# Substitutions in an antibody Fv modelled against an RNA-binding S4 domain protein

The target, an RNA-binding S4 domain-containing protein from Synechococcales: MAVRFELRPVAELALPAPRPQRDLHTVEASQRLDAVASAGFGLSRNRMATLIREGAVRINWKVVTSPSRELAVGERVQLEGRGELRVEGVSETKRGCWRIHLIRS

The starting antibody Fv: VH: EVQLVESGGGLVQPGGSLRLSCAASGFDLEDKSIHWVRQAPGKGLEWVAYIFALIEFTSYADSVKGRFTISADTSKNTAYLQMNSLRAEDTAVYYCARMNKIRGNTFDYWGQGTLVTVSS VL: DIQMTQSPSSLSASVGDRVTITCRASQSIGNFLAWYQQKPGKAPKLLIYSASSLASGVPSRFSGSRSGTDFTLTISSLQPEDFATYYCQQGYKPSGPITFGQGTKVEIK

A model of the two together, with the target as the first chain:
């Protein structure tokens, strides 16, 4: 937040409270939405695919219905009623899998 | 054919309890968000409660929190609304409705409603 | 909570008239706006989803539009079966709170 010299009501300048955050690390064969979100939200991959196809999942607040949509660093995944994952980092492992750092909030 | 059928409405005294049922057919209730929406006589529509069984999540309007509980029995493809500590202002026709999240979080299917009358 | 201010509360119109009903959202809801028709003793029926998309089986005389947080339902040529009460609904969060406009009763003149 930038510091300001002008007078404003406190409510207009108040920052929202940070949501509780959790670091998660997972290794997946791909960066597919169904795989990464399954790991991040702690749901079976089959349930996650159903949720995606039913419109319960957004990437950067837009509904995404393709379980195979690949995630990139900086993207935020919202699941109805379960909060948000942010893709913080992605790196390839020796065996050709992907190590993915998620922030769950 | 998608269908929702409410039941369990009736006359009850203030402070009493009633359980409504919403029997679904033509789709798996577990996979959809099910909502209860009520309408007092001569009044508008008021959202009451929501359940999404697949993620085990529920939410409630402030007017009913602590008094009403929404639940589902996926083996019977049925949702329920347990209403406790009923008040005169809870008098309404109660609808269950299925949400279509791909079409803008709209209610694409409604039951025909069940009347709850809370009166001395 | 997101408030939906619907106007007018009622109107009288003749068969063939063009009818316009408006809803204003108290904050941005994108296109998460639906319009319903309700006749006495019946459940609401979806007319318009996503602000402007016509639901299956709904006559083309019904249309919806959006300008910012202002939403409009238009009936281009009112028919006898269109005398009913109309509601808008915001669905910004699927888990709610879901809110409806207070309704517009369209009556025969």
């Amino acid at each position: 937040m930038a510091v300001r010299f002008e007078l404003r009501p406190v409510a207009e300048l108040a920052l929202p409270a940070p949501r509780p955050q959790r670091d998660l690390h997972t290794v997946e064969a791909s960066q597919r939405l169904d795989a990464v979100a399954s790991a991040g939200f702690g749901l079976s991959r089959n349930r996650m695919a159903t949720l995606i196809r039913e419109g319960a999942v957004r990437i950067n607040w837009k509904v995404v219905t393709s379980p195979s949509r690949e995630l990139a660093v900086g993207e935020r995944v919202q699941l109805e009623g379960r909060g948000e994952l942010r893709v913080e980092g992605v790196s390839e492992t020796k065996r050709g899998c992907w190590r993915i750092h998620l922030i769950r909030s | 054919e998608v269908q929702l059928v409410e039941s369990g409405g009736g006359l009850v005294q203030p402070g009493g309890s009633l359980r409504l049922s919403c029997a679904a057919s033509g789709f798996d209730l577990e996979d959809k968000s099910i909502h209860w929406v009520r309408q007092a006589p001569g009044k508008g529509l008021e959202w009451v409660a929501y359940i999404f069984a697949l993620i085990e999540f529920t939410s409630y309007a402030d007017s009913v929190k602590g008094r009403f509980t929404i639940s589902a029995d996926t083996s019977k493809n049925t949702a329920y609304l347990q209403m406790n500590s009923l008040r005169a202002e809870d008098t309404a026709v109660y609808y269950c409705a299925r949400m279509n999240k791909i079409r803008g979080n709209t209610f694409d299917y409604w039951g025909q409603g069940t009347l709850v009358t809370v009166s001395s | 909570d997101i408030q939906m201010t619907q106007s007018p509360s009622s109107l009288s119109a003749s068969v063939g008239d063009r009818v316009t009903i408006t809803c204003r959202a108290s904050q941005s809801i994108g296109n998460f706006l639906a319009w319903y028709q309700q006749k006495p003793g019946k459940a609401p029926k979806l007319l318009i989803y996503s602000a402007s998309s016509l639901a299956s089986g709904v006559p083309s005389r019904f249309s919806g539009s959006r300008s910012g947080t202002d939403f409009t339902l238009t009936i281009s040529s009112l028919q006898p079966e269109d005398f009913a009460t109309y509601y808008c609904q915001q669905g910004y969060k699927p888990s709610g709170p879901i809110t409806f406009g207070q309704g517009t009763k369209v009556e025969i003149k």

The site spans a helical stretch of the target (Arg47 to Glu54), strand residues including Arg58 and Arg82, and loop residues including Ala56, Glu80 and Gly81. The three heavy-chain CDRs and light-chain CDR-L1 and CDR-L3 make the starting contacts. Numbering is sequential along each chain, not by an antibody scheme. All structures and outcomes here are computed predictions, untested by experiment.

## 1. Heavy-chain p.Leu54Gln/p.Lys101Asn

This mutant scores far below the starting design and cannot be placed reliably on the target. In CDR-H2, Leu54 rests against target Arg47, Thr50 and Leu51. In CDR-H3, Lys101 touches target Gly55 and Ala56 and forms a salt bridge with Glu80. A hydrophobic side chain and a charge go together, so neither loss can be singled out.

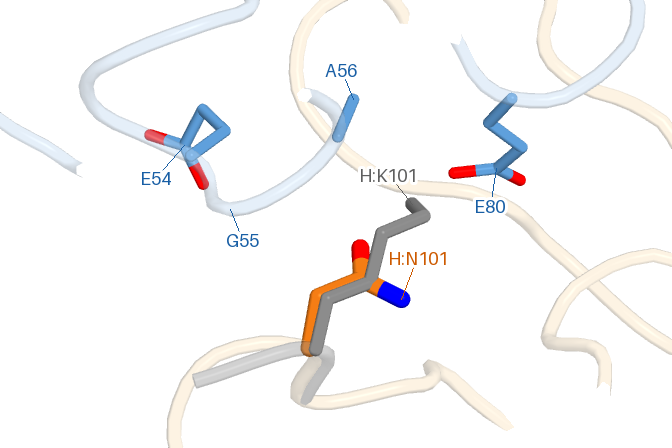
Heavy-chain p.Lys101Asn, overlaid on the earlier pose, with the old side chain gray, the new one orange and target Glu54, Gly55, Ala56 and Glu80 blue. In every panel, a dashed line is a polar contact in that particular model; the discussion ignores those that don't recur across predictions.

## 2. Heavy-chain p.Phe57Gly

Predicted binding is essentially unchanged, and the starting design remains the running best. CDR-H2 loses the contact between Phe57 and target Gly81, while heavy-chain Ile102 picks up target Thr65. The ring appears dispensable.

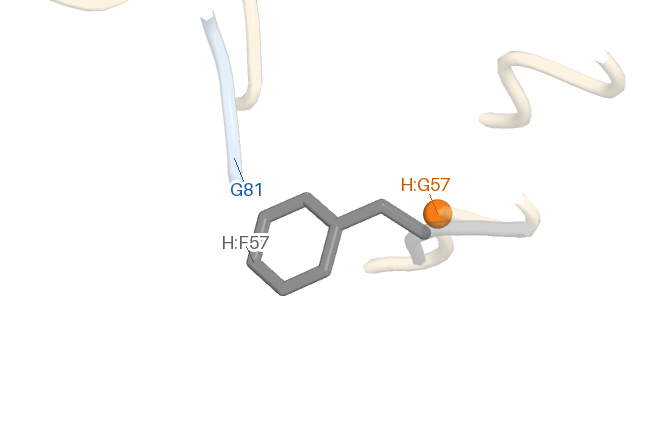
Heavy-chain p.Phe57Gly beside target Gly81.

## 3. Heavy-chain p.Ser33Arg

This substitution is predicted to weaken binding sharply. Ser33 in CDR-H1 hydrogen-bonds to target Glu80, and with arginine no dependable pose emerges. Although its charge complements glutamate, arginine is probably too long for a place that serine fits.

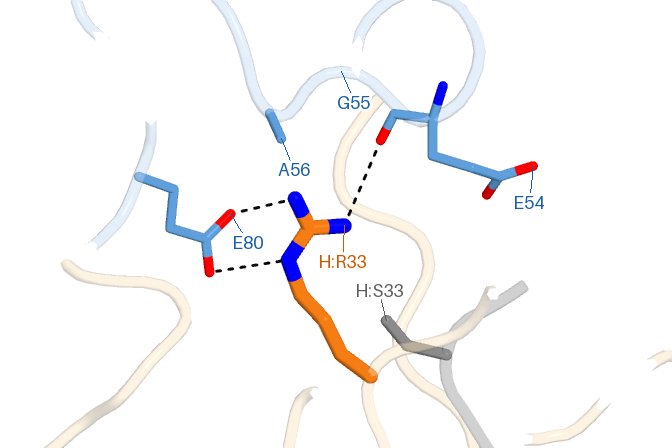
Heavy-chain p.Ser33Arg with target Glu54, Gly55, Ala56 and Glu80.

## 4. Heavy-chain p.Ile55Gln

The mutant falls far below the running best, with its placement unresolved. Ile55 in CDR-H2 lies against target Leu51 and Arg82 and makes a backbone hydrogen bond to the latter. A polar amide is plausibly a poor neighbour for this largely hydrocarbon surface.

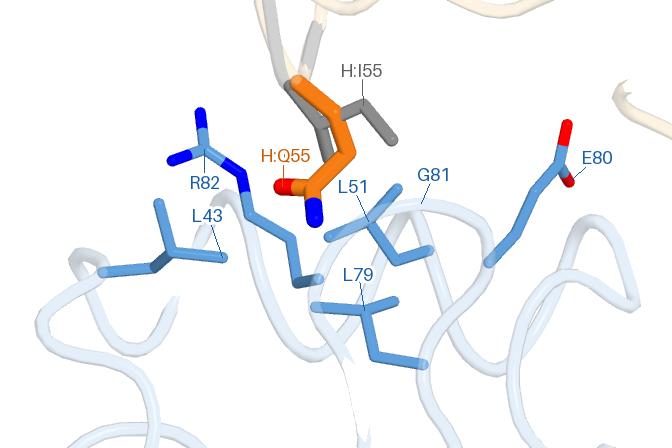
Heavy-chain p.Ile55Gln, overlaid on the earlier pose, with target Leu43, Leu51 and Leu79 to Arg82.

## 5. Light-chain p.Phe32Tyr

Tyrosine is predicted to strengthen binding, and this mutant becomes the running best. Phe32 in CDR-L1 only leans on target Arg58, whereas Tyr32 hydrogen-bonds to it. The added hydroxyl likely gives the arginine a polar partner while preserving the ring.

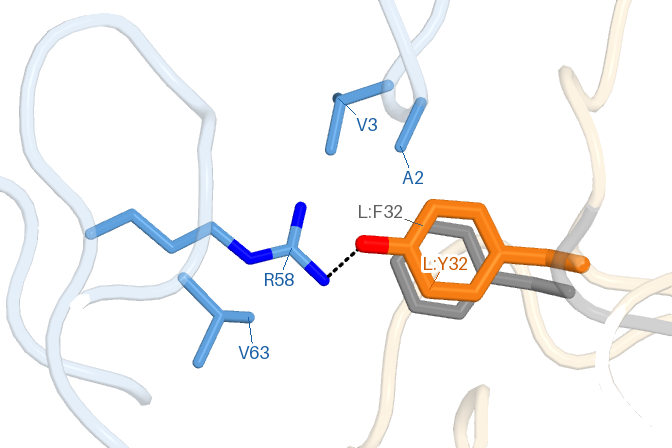
Light-chain p.Phe32Tyr with target Ala2, Val3, Arg58 and Val63.

## 6. Heavy-chain p.Ile55Ser

Serine scores far below the running best. Ile55 here touches target Leu51 and Glu80 and keeps its backbone bond to Arg82, but Ser55 merely contacts Gly81 and Arg82. Heavy-chain Leu54 also loses target Thr50, and light-chain Tyr32 loses its hydrogen bond. A new salt bridge from heavy-chain Glu30 to target Arg47 does not compensate. As with glutamine, the likely cost is lost hydrophobic cover over target Leu51.

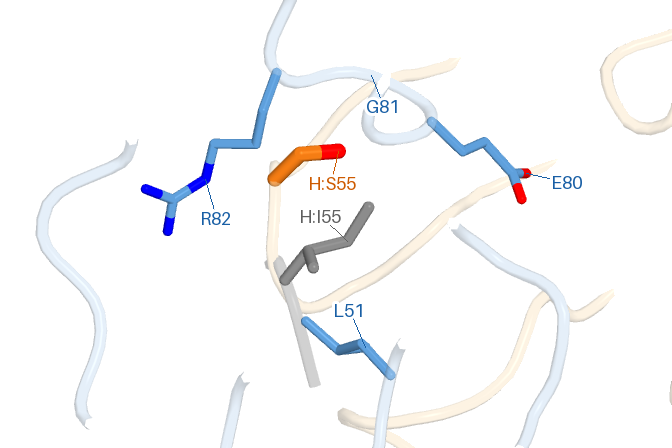
Heavy-chain p.Ile55Ser with target Leu51, Glu80, Gly81 and Arg82.

## 7. Light-chain p.Ser28Asp

The mutant scores level with the running best and is not carried forward. Neither residue at this CDR-L1 position holds a lasting contact with the target, so the new charge seems to have nothing to act on.

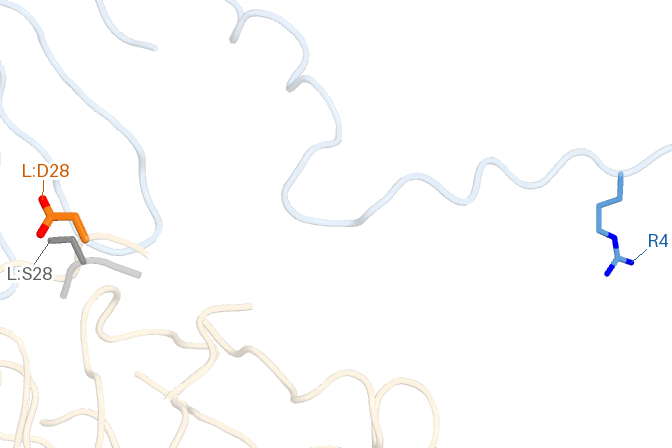
Light-chain p.Ser28Asp with target Arg4.

## 8. Heavy-chain p.Lys32Gly

Predicted binding weakens greatly, and the model finds no trustworthy arrangement. Lys32 in CDR-H1 lies along target Glu54 and forms a salt bridge with it. Glycine can do neither, and may also loosen the loop.

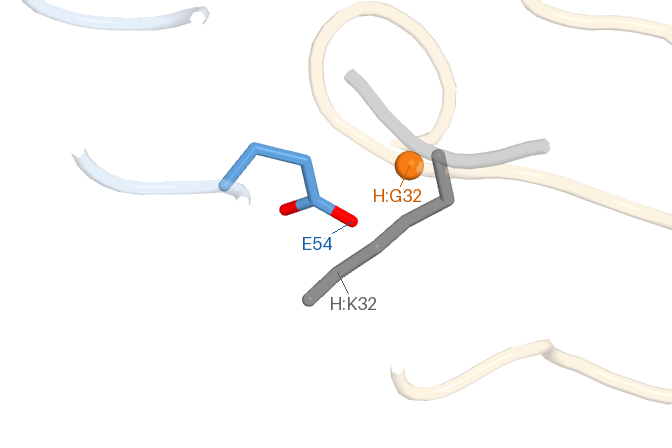
Heavy-chain p.Lys32Gly beside target Glu54.

## 9. Light-chain p.Pro94Ile

This mutant scores above the running best and replaces it, keeping light-chain Tyr32. Pro94 in CDR-L3 touches only target Glu80, while Ile94 reaches Arg58, Gln78 and Leu79 as well. Light-chain Tyr92 regains its backbone hydrogen bond to target Arg58, and light-chain Ser95 adds a bond to the backbone of target Gly81. The branched side chain seems to fill the space better, and removing proline may let the loop adjust.

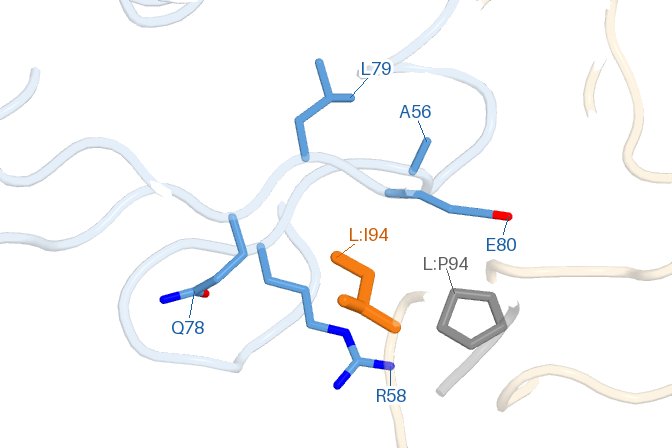
Light-chain p.Pro94Ile, with the old binder overlaid on the new pose, among target Ala56, Arg58, Gln78, Leu79 and Glu80.

## 10. Heavy-chain p.Ile102His

Histidine is predicted to weaken binding. Ile102 in CDR-H3 contacts target Glu54 and Thr65. His102 keeps Glu54 and hydrogen-bonds to the backbone of target Arg53, but leaves Thr65. Heavy-chain Lys32, Leu54 and Ile55 each lose a contact, and heavy-chain Asp31 sits near the like charge of target Glu54. The new bond apparently does not repay these disturbances.

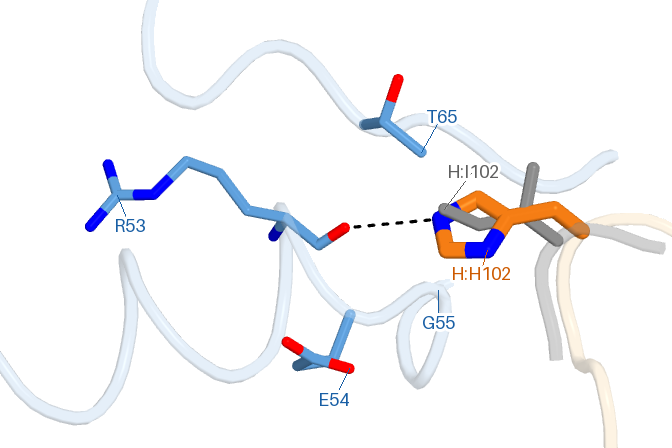
Heavy-chain p.Ile102His with target Arg53, Glu54, Gly55 and Thr65.

## 11. Heavy-chain p.Lys32Arg

The mutant scores below the running best. Arg32 retains the salt bridge to target Glu54 but lacks lysine's close packing against it. Taken with the larger drop for glycine, this suggests that both charge and fit matter.

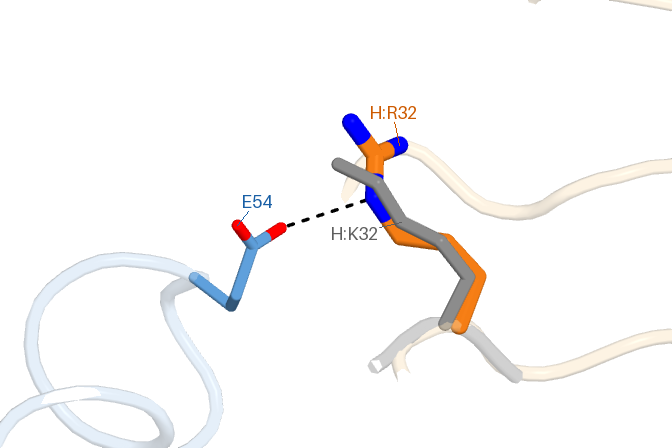
Heavy-chain p.Lys32Arg beside target Glu54.

## 12. Heavy-chain p.Phe52His

A large loss of binding is predicted. Phe52 in CDR-H2 sits against target Leu51, Ala56 and Glu80, whereas His52 only grazes Leu51 and Glu80. A polar ring probably suits this partly hydrophobic spot poorly.

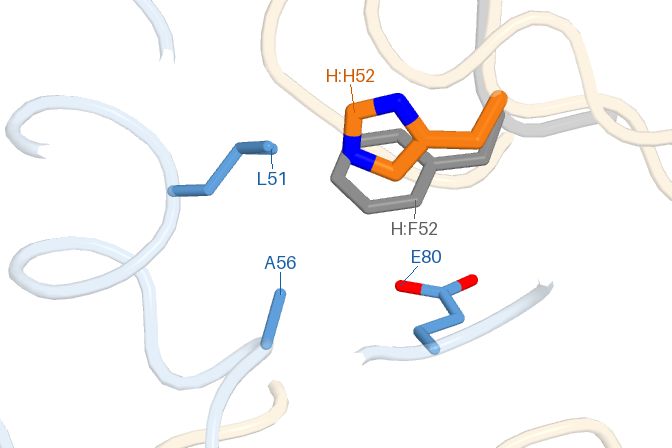
Heavy-chain p.Phe52His with target Leu51, Ala56 and Glu80.

## 13. Light-chain p.Ile94Ser

This mutant lands far below the running best. Ser94 hydrogen-bonds to target Glu80 but gives up isoleucine's packing from Arg58 across to Gln78, Leu79 and Glu80. Light-chain Ser95 also loses its bond to target Gly81. Nonpolar bulk seems more valuable here than a hydroxyl.

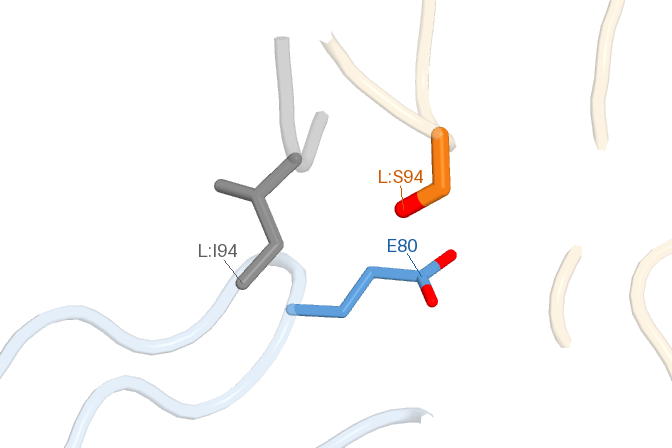
Light-chain p.Ile94Ser, with the old binder overlaid on the new pose, beside target Glu80.

## 14. Heavy-chain p.Ile55Trp

Tryptophan is predicted to weaken binding. Trp55 keeps target Leu51, spreads over Leu43, Leu79, Gly81 and Arg82, and hydrogen-bonds to the backbone of Glu80 in place of the old bond to Arg82. Heavy-chain Glu30 pairs with target Arg47, but heavy-chain Asp31 nears target Glu54. Heavy-chain Phe52 and Lys101 both lose target Ala56, and light-chain Ile94 loses target Arg58. The large ring may win its contacts by displacing its neighbours.

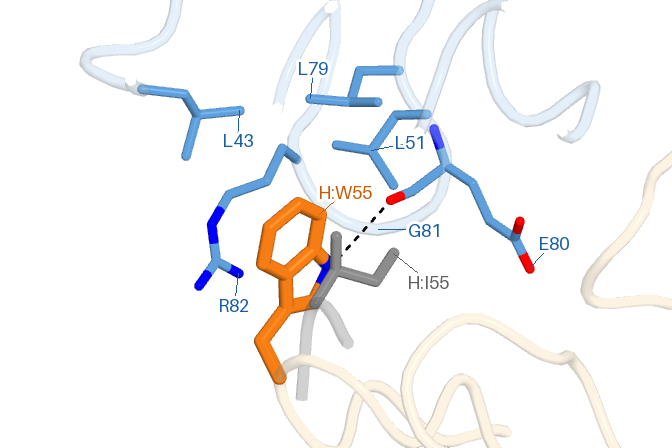
Heavy-chain p.Ile55Trp, with the old binder overlaid on the new pose, among target Leu43, Leu51 and Leu79 to Arg82.

## 15. Heavy-chain p.Ser33Asp

Aspartate scores far below the running best. The hydrogen bond to target Glu80 disappears, Asp33 finds no stable partner, and the antibody shifts, costing heavy-chain Lys32, Leu54 and Ile55 contacts. Repulsion from target Glu80 is a likely cause. Since arginine also fares badly, the position seems to need a small, neutral hydrogen-bond donor.

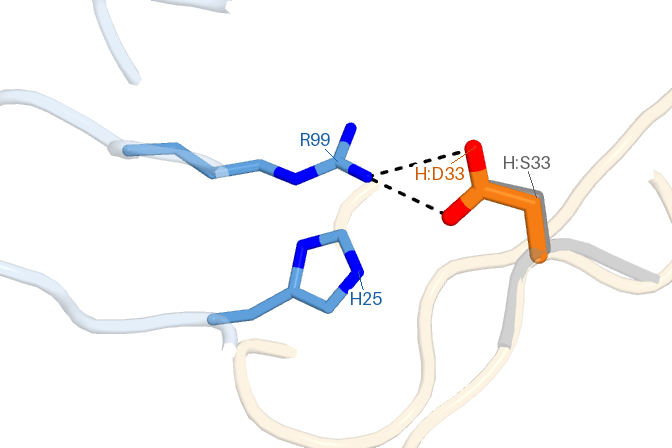
Heavy-chain p.Ser33Asp, with the old binder overlaid on the new pose, shown with target His25 and Arg99.

## 16. Heavy-chain p.Asp31Glu/p.Phe52Leu

Together these substitutions are predicted to strengthen binding, and both join the running best. In CDR-H1, Asp31 only brushes target Thr50 and Glu54, while Glu31 settles against Thr50, though near the like charge of Glu54. Leu52 keeps only Glu80 of phenylalanine's target contacts. Heavy-chain Ile55 trades target Glu80 for Leu43 and Arg82. These contacts do not clearly explain the gain, and neither substitution can be credited alone. Position 52 can evidently do without a ring in this pairing, which points to polarity as histidine's problem.

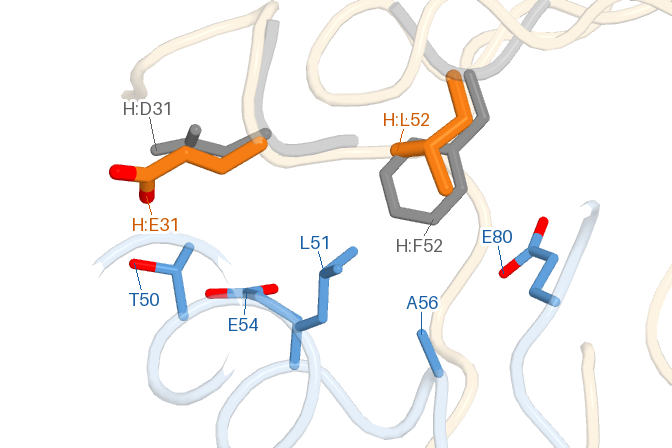
Heavy-chain p.Asp31Glu/p.Phe52Leu with target Thr50, Leu51, Glu54, Ala56 and Glu80.

## 17. Heavy-chain p.Leu54Ile

The mutant scores about the same as the running best, which stays as it is. Ile54 meets target Arg47, Thr50 and Leu51 just as leucine does, so this helical surface seems to accept either shape.

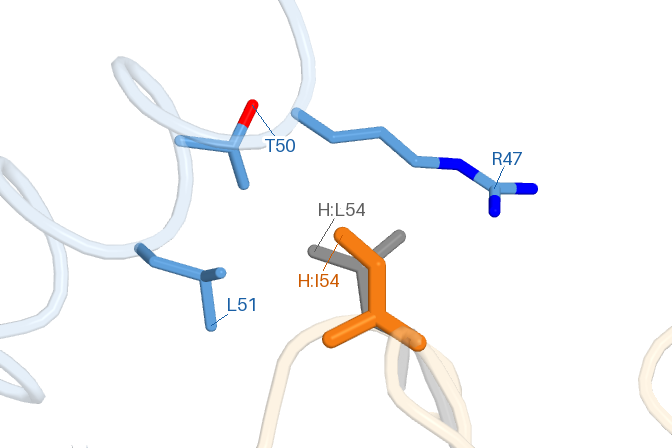
Heavy-chain p.Leu54Ile with target Arg47, Thr50 and Leu51.

## What this target wants from a binder

The best design overall is mutant 16, carrying heavy-chain p.Asp31Glu/p.Phe52Leu and light-chain p.Phe32Tyr/p.Pro94Ile. It scores far above the start, and its interface is predicted with confidence.

Its sequence: VH: EVQLVESGGGLVQPGGSLRLSCAASGFDLEEKSIHWVRQAPGKGLEWVAYILALIEFTSYADSVKGRFTISADTSKNTAYLQMNSLRAEDTAVYYCARMNKIRGNTFDYWGQGTLVTVSS VL: DIQMTQSPSSLSASVGDRVTITCRASQSIGNYLAWYQQKPGKAPKLLIYSASSLASGVPSRFSGSRSGTDFTLTISSLQPEDFATYYCQQGYKISGPITFGQGTKVEIK

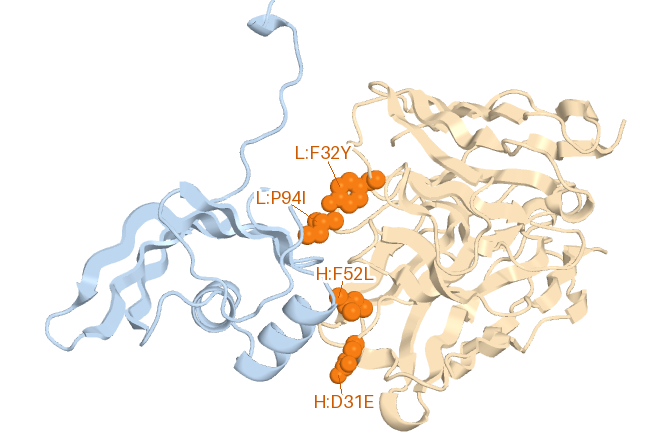
The final complex, with the target pale blue, the binder pale orange and the side chains that differ from the start as orange spheres.

Around target Glu80, the predictions favor a small, neutral donor at heavy-chain Ser33, accompanied by a hydrogen bond from heavy-chain Tyr50 and a salt bridge from heavy-chain Lys101. Tyr50 is never varied, and Lys101 never alone. Opposite target Glu54, they favor lysine at heavy-chain 32.

They also favor medium-sized nonpolar side chains at heavy-chain 52, 54, 55 and 102, and isoleucine at light-chain 94, against target Arg58 and Gln78 to Glu80. Tyrosine is preferred to phenylalanine at light-chain 32, although in the final model it rests against target Arg58 without the earlier hydrogen bond. Heavy-chain Glu31 has support only alongside Leu52. Heavy-chain 57 and light-chain 28 tolerate the substitutions tried.

The predictions argue against charge at heavy-chain 33, polar replacements at heavy-chain 52, 55 and 102 or light-chain 94, and a ring as large as tryptophan at heavy-chain 55. In these models, an extra hydrogen bond is a poor trade when it costs the surrounding packing.